Client: A phenylalanine sits in a hydrophobic stretch near the C-terminus of my target, a MADF domain-containing protein from Neoptera.

Target sequence: MSSQQRGIKFNDTETTRFLELYSMEKVLYDSSLEEYRDRDLRAAAAKRISHELNIPGFGPKEVISKFKNLRSSFCQELKKISDSARSGKGTDDIYKPKVFWFDQMNSFIRPFVQQRPTQSNLVNTFFLLLPS

Starting minibinder: SLEEIMKKYGSDDLSPEQMKSFIKDLIKFMKKNGLKADLSKMSNSLFAILQDYFEDFDELDDFLEKYFQ

Modelled complex:
């Protein structure tokens, strides 16, 4: 049931505020940035979010973990939409997301969402790491 | 063999623990066959995909450094 642990379950307003703050920190999600893998910049970004939220026990690590969980749910909703669009039968309706924050997340994360990799995709990608 | 590694984990829906083990096996296979990976060639996109299987960015970095050496 409860998402977890530090005694704080986010209500709708807190979730909206969290995503607003997270969207301002592009280094945490925009893989097109040259500085995307810069540990210091990412740590500073997570720290700014946690400081602004000002929730006891909800520090930078909890910020990253919370967003991971929300992104996972978002990706599940995207899959349901995609699957319903491919159905080719049944209803005229495309699946509509059930999480209230879907549009907010979609507004900034959509270009950077990756499909879950297949084993073959991973093998091929790792072989691209070989010198030519 | 690569085929054995892929069969070992069965499906494409791997848990974080299974993903880490799969990557370790794949790196071992590459090393055993004289194939030397260059971690500097890893795209941000691959990095972003992999980090979902780790607790945080630091854990992924440490893992890659440990096993690509």
């Amino acid at each position: 049931m409860s998402s977890q642990q530090r005694g704080i379950k986010f209500n709708d307003t807190e979730t909206t505020r969290f995503l607003e703050l997270y969207s301002m920190e592009k280094v945490l999600y925009d893989s097109s940035l040259e500085e995307y893998r810069d540990r210091d910049l990412r740590a500073a970004a997570a720290k700014r979010i946690s400081h602004e939220l000002n929730i006891p026990g909800f520090g930078p690590k909890e910020v990253i973990s919370k967003f991971k969980n929300l992104r996972s749910s978002f990706c599940q909703e995207l899959k349901k939409i995609s699957d319903s669009a491919r159905s080719g039968k049944g209803t005229d309706d495309i699946y509509k997301p059930k999480v209230f924050w879907f549009d907010q997340m979609n507004s900034f994360i959509r270009p950077f969402v990756q499909q879950r990799p297949t084993q073959s995709n991973l093998v091929n990608t790792f072989f691209l790491l070989l010198p030519s | 063999s690569l085929e054995e590694i892929m069969k070992k984990y069965g499906s494409d829906d791997l848990s974080p623990e299974q993903m880490k083990s799969f990557i370790k096996d794949l790196i071992k296979f590459m090393k055993k066959n004289g194939l030397k990976a260059d971690l500097s060639k890893m795209s941000n996109s691959l990095f972003a995909i992999l980090q979902d299987y780790f607790e945080d960015f630091d854990e992924l970095d440490d893992f890659l450094e440990k096993y690509f050496q």

Consultant: That is the target's Phe126. The structures and binding effects here are all computed, and only experiments could confirm them.

Client: Is Asn44Glu/Tyr53Phe/Asp58Glu/Phe68Pro in the binder tolerated without loss of affinity?

Consultant: No, predicted affinity falls sharply. Originally, Asn44 in helix 3 hydrogen-bonds to the backbone of target Ser31 and Leu33, Asp58 pairs with target Arg39, and Phe68 rests on target Phe126 and Leu129. The mutant has no reliable placement, so blame cannot be assigned.

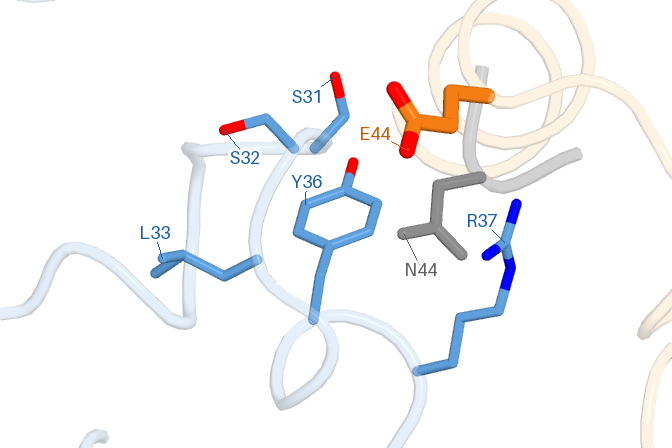
Asn44Glu near target Ser31, Leu33, Tyr36 and Arg37, with the old side chain gray, the new one orange and target residues blue. Each close-up shows one of several predicted models, with close polar atoms joined by dashes; the text counts only contacts that most of the models share.

Client: Could Met6Asn/Leu39Glu/Phe57Gln/Phe68Glu weaken the interaction?

Consultant: Yes, it likely weakens it. Met6 in helix 1 normally meets target Gln119 and Ser120, and Phe57 in helix 4 lies against target Arg37, Arg39 and Arg42. Turning hydrophobic side chains polar may cost packing, but the new arrangement is too uncertain to tell.

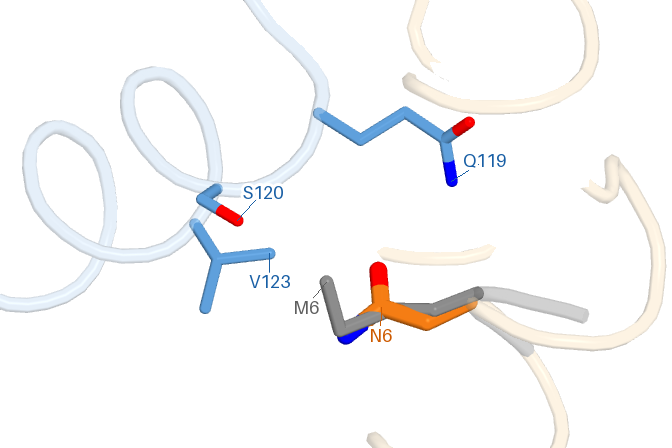
Met6Asn near target Gln119, Ser120 and Val123.

Client: Does Asp61Glu undermine what the starting design does well?

Consultant: No, it is predicted to build on it, and becomes the running best. The longer acid in helix 4 actually gives up the salt bridge to target Arg39, so local contacts don't explain the gain. Elsewhere, binder Ile27 reaches target Phe126.

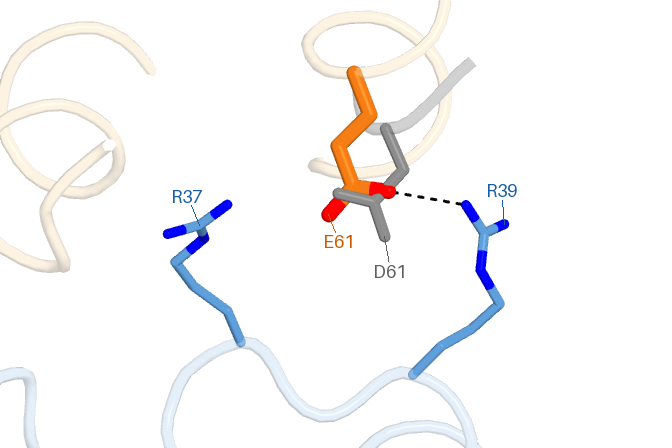
Asp61Glu near target Arg37 and Arg39.

Client: Does Pro16Asn/Ile27Phe/Ala37Pro/Ser45Glu make it bind better?

Consultant: Yes, predicted binding goes up, and all these mutations carry forward. The binder's loop residue Pro37 nestles against target Phe126, Leu129 and Leu130, whereas alanine only brushed the leucines. Binder Phe27 keeps the Phe126 contact, Asn16 hydrogen-bonds to target Arg116, and Glu45 meets target Gln114. Fuller hydrophobic coverage may help, though no mutation is isolated.

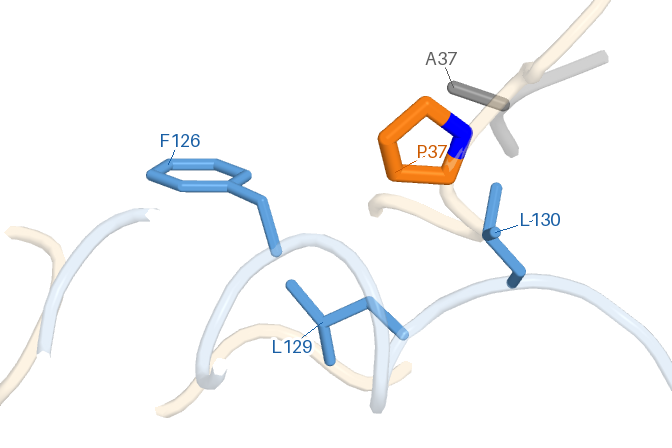
Ala37Pro near target Phe126, Leu129 and Leu130.

Client: Would Leu50Glu tighten or loosen the grip?

Consultant: Loosen it greatly, by prediction. Leu50 in helix 3 sits against target Phe126, and with glutamate no dependable complex emerges. Burying a charge beside that ring is probably too costly.

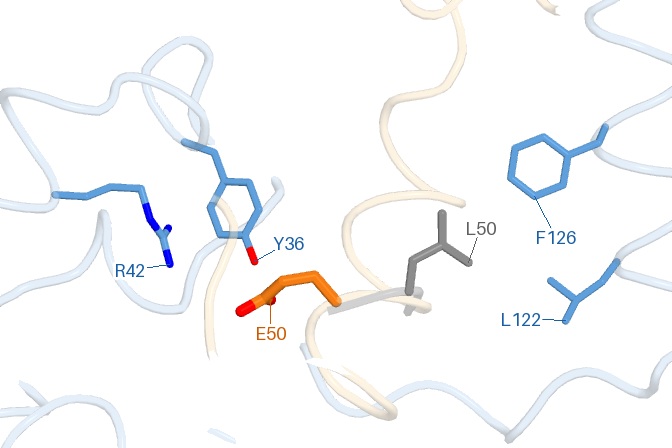
Leu50Glu laid onto the earlier design's pose, near target Tyr36, Arg42, Leu122 and Phe126.

Client: Is Ser15Asn tolerated?

Consultant: Yes, with predicted affinity about unchanged, so the running best stays. The binder's Ser15, in a loop, makes a backbone hydrogen bond to target Arg116, while asparagine only grazes that residue. The bond seems dispensable.

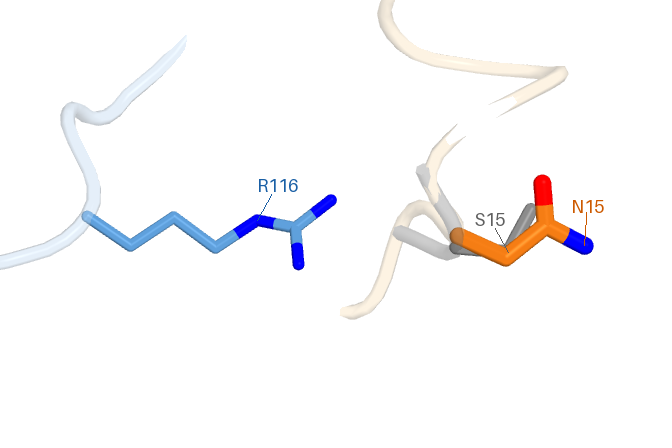
Ser15Asn near target Arg116.

Client: Could Pro37Met/Lys41Met/Asn44Thr/Phe54Tyr weaken the interaction?

Consultant: Yes, it likely weakens it considerably. Binder Met37 loses proline's hydrophobic contacts. Thr44 stays in place but, being shorter, perhaps cannot reach the backbone of target Ser31 and Leu33, and those hydrogen bonds vanish. Either loss could matter, while binder positions 41 and 54 behave as before.

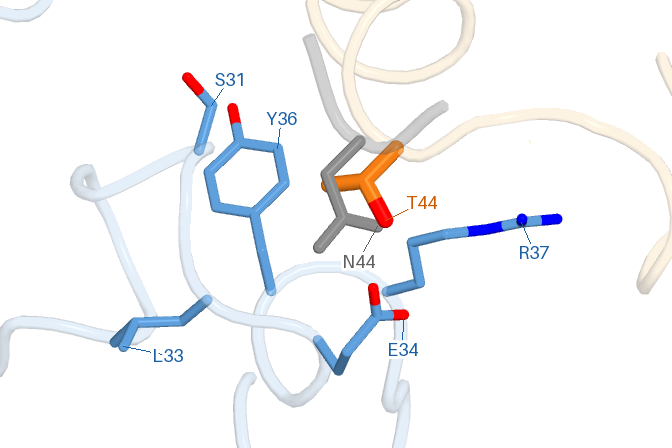
Asn44Thr near target Ser31, Leu33, Tyr36 and Arg37.

Client: Does Phe47Gln undermine what the running best does well?

Consultant: Yes, the predictions say it does. Phe47 in helix 3 lies against target Arg37. Glutamine keeps that contact, adds a hydrogen bond to it and touches target Tyr36, yet fares worse. A broad ring probably suits the arginine better than a polar group that must shed water.

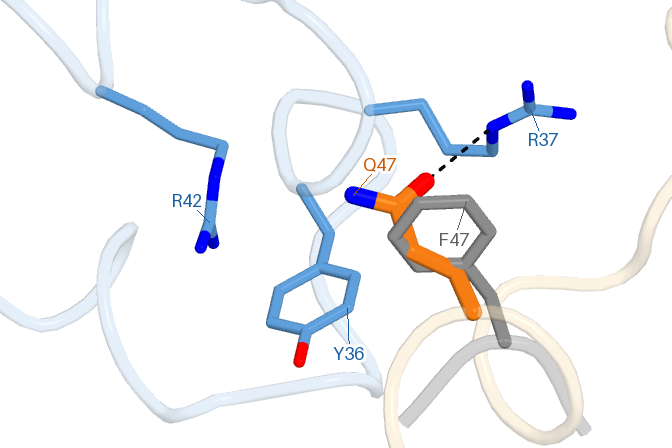
Phe47Gln near target Tyr36, Arg37 and Arg42.

Client: Does Leu2Phe/Met6Leu/Ser43Arg/Ile49Leu improve binding?

Consultant: No, it is predicted to bind much worse. Binder Phe2 adds a contact with target Phe127, Leu6 loses target Ser120, and Leu49 still meets target Gln114 and Pro117. Arg43 drifts from target Arg37, possibly through charge repulsion, but these modest shifts don't clearly explain the drop.

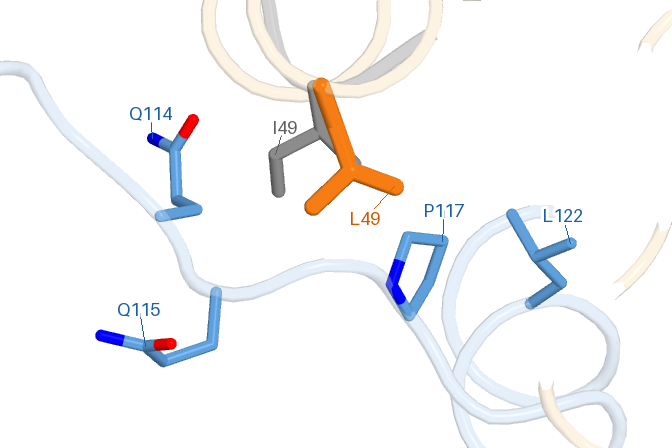
Ile49Leu near target Gln114, Pro117 and Leu122.

Client: Would Met6Leu/Ser11Val/Phe29Leu/Leu35Ile tighten or loosen the grip?

Consultant: It is expected to loosen it markedly. Binder Leu6 slips off target Gln119 and Ser120, and Val11 loses serine's backbone hydrogen bond to Gln119. Leu29 and Ile35 withdraw from target Phe127, with Ile35 shifting toward target Pro131. The hydrophobic stretch seems to need the right shapes as well as greasy chemistry.

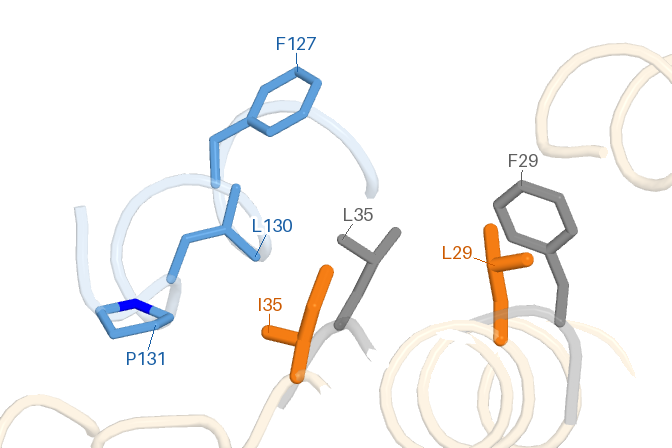
Leu35Ile and Phe29Leu near target Phe127, Leu130 and Pro131.

Client: Is Met30Asn/Asn44Ile tolerated?

Consultant: No, much of the predicted affinity is lost. Met30 in helix 2 covers target Phe126, Phe127 and Leu130, a poor setting for asparagine, and isoleucine's side chain cannot make Asn44's hydrogen bonds. Either could be responsible, and the mutant's position is unresolved.

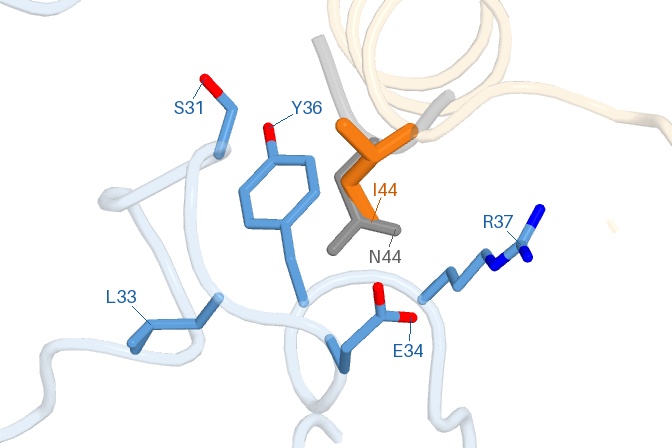
Asn44Ile near target Ser31, Leu33, Tyr36 and Arg37.

Client: Could Asn16Glu/Phe22Thr weaken the interaction?

Consultant: Yes, it likely weakens it a great deal. In helix 2, Glu16 loses the hydrogen bond to target Arg116 despite its complementary charge. Thr22 keeps target Gln119 but loses target Leu122, which the larger ring reached, plausibly leaving a gap.

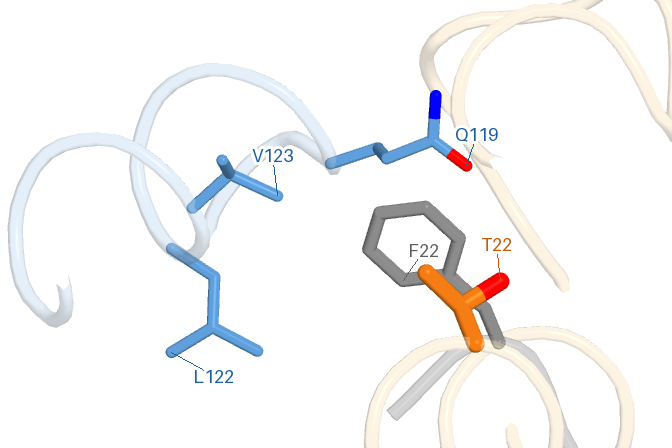
Phe22Thr near target Gln119, Leu122 and Val123.

Client: Does Pro37Phe/Glu45Asp/Ala48Asn/Phe57Tyr undermine the running best?

Consultant: Yes, severely, in the predictions. Binder Phe37 loses target Phe126, and Tyr57 largely leaves the target arginines that phenylalanine lay against. Asp45 and Asn48 gain hydrogen bonds to target Ser31 and Tyr36 respectively, which apparently don't compensate.

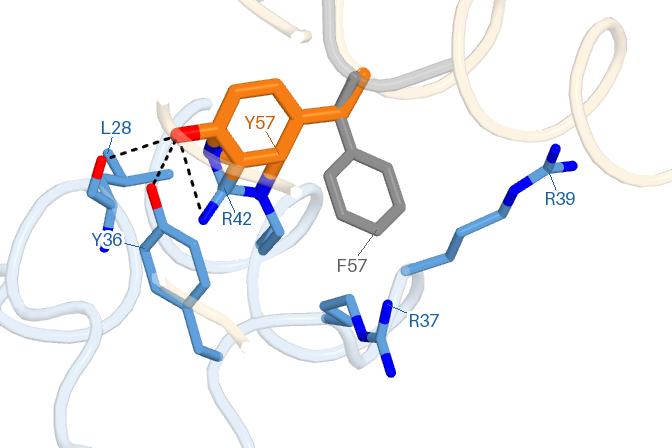
Phe57Tyr near target Arg37, Arg39 and Arg42.

Client: Does Met42Arg/Glu55Asp make it bind better?

Consultant: No, modelled binding is worse. The binder's loop residue 42 loses its backbone hydrogen bond to target Arg37, perhaps because the positive charges repel. Binder residue 55 only skims target Lys68 with either acid.

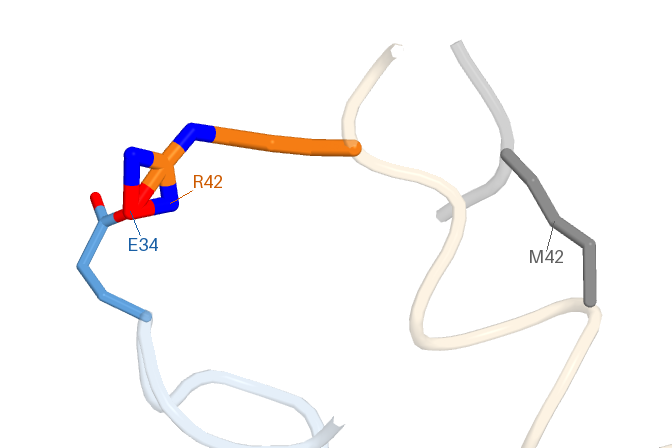
Met42Arg near target Glu34, with the old binder laid onto the new pose.

Client: Would Met6Ile/Lys36Val/Asp56Glu/Phe57Leu tighten or loosen the grip?

Consultant: Loosen it, by prediction. Binder Glu56 gains a salt bridge to target Lys61, but Leu57 trades target Arg37 and Arg39 for Ala43 and Ile64. Binder Ile6 retreats from target Gln119 and Ser120, and Val36 remains peripheral. The lost packing may outweigh the new charge pair.

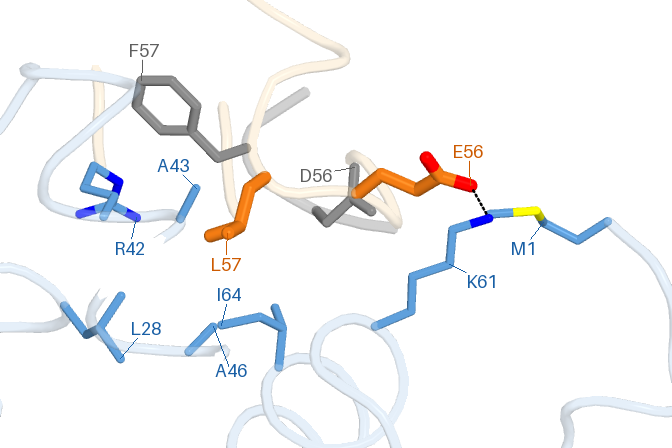
Phe57Leu and Asp56Glu near target Arg42, Ala43, Lys61 and Ile64.

Client: Is Met30Phe/Gln51Ile tolerated?

Consultant: Yes, and predicted affinity even improves, making this the running best. Binder Phe30 releases target Leu130 but sets a ring against Phe126 and Phe127. Ile51 in helix 3 gives up hydrogen bonds to target Tyr36 and Arg42, keeping its backbone bond to target Lys68. Aromatic packing may drive the gain, though either mutation could contribute.

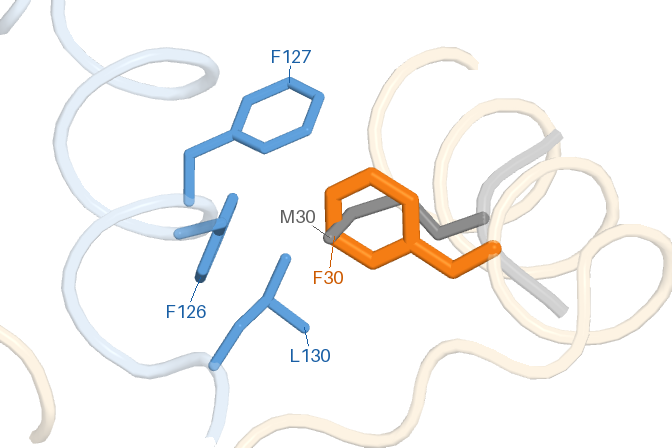
Met30Phe near target Phe126, Phe127 and Leu130.

Client: Could Ser43Ala weaken the interaction?

Consultant: Yes, it likely weakens it substantially. The binder's Ser43, just before helix 3, makes a backbone hydrogen bond to target Arg37 that disappears with alanine. Serine's hydroxyl may cap the helix and hold the loop in position, a role that neither alanine nor the earlier arginine fills well.

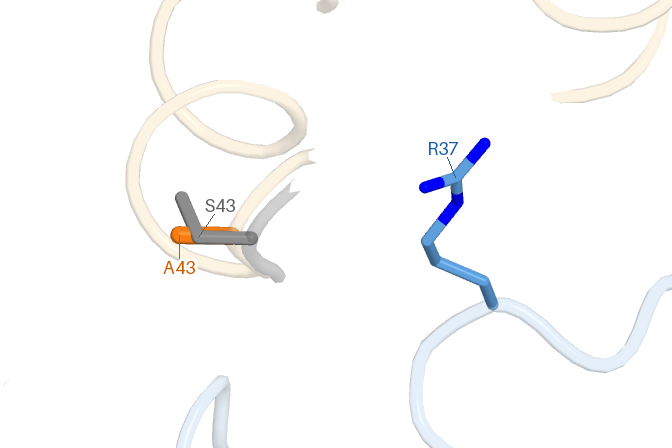
Ser43Ala near target Arg37.

Client: Which design comes out best overall?

Consultant: The one carrying Pro16Asn/Ile27Phe/Met30Phe/Ala37Pro/Ser45Glu/Gln51Ile/Asp61Glu. It is predicted to bind far better than the start, with a confidently modelled interface.

Final sequence: SLEEIMKKYGSDDLSNEQMKSFIKDLFKFFKKNGLKPDLSKMSNELFAILIDYFEDFDELEDFLEKYFQ

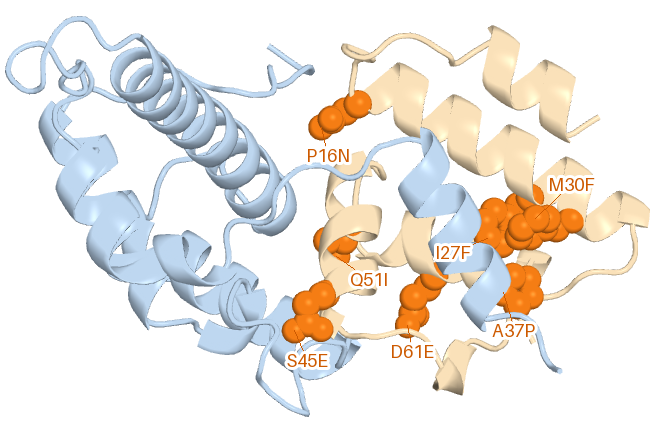
The whole final complex, with the target pale blue, the binder pale orange and side chains that differ from the start as orange spheres.

Client: What does this target want from a binder?

Consultant: The predictions favor close hydrophobic coverage of the target's Leu122, Val123, Phe126, Phe127, Leu129 and Leu130. The binder supplies it through rings at 22, 27 and 30, leucines at 26, 35 and 50, and a compact proline at 37. Flexible Met6 lies along target Gln119 and Val123.

Around target Ser31 to Arg42, they favor a small hydroxyl at binder position 43, an asparagine at 44 that bonds to the target backbone, and phenylalanines at 47 and 57 against the arginines. Acids line the edge: in the final model, binder Asp52 pairs with target Arg71, while Asp58 and Glu61 pair with target Arg39.

The clearest things to avoid are a charge at binder position 50, swapping the ring at 47 for an amide, and removing Ser43's hydroxyl. Replacing binder Met6, Pro37, Asn44 or Phe57, or putting arginine at 42 or 43, also looks unfavorable, though that evidence comes only from combined mutations. In these predictions, an added hydrogen bond or salt bridge seldom makes up for lost packing.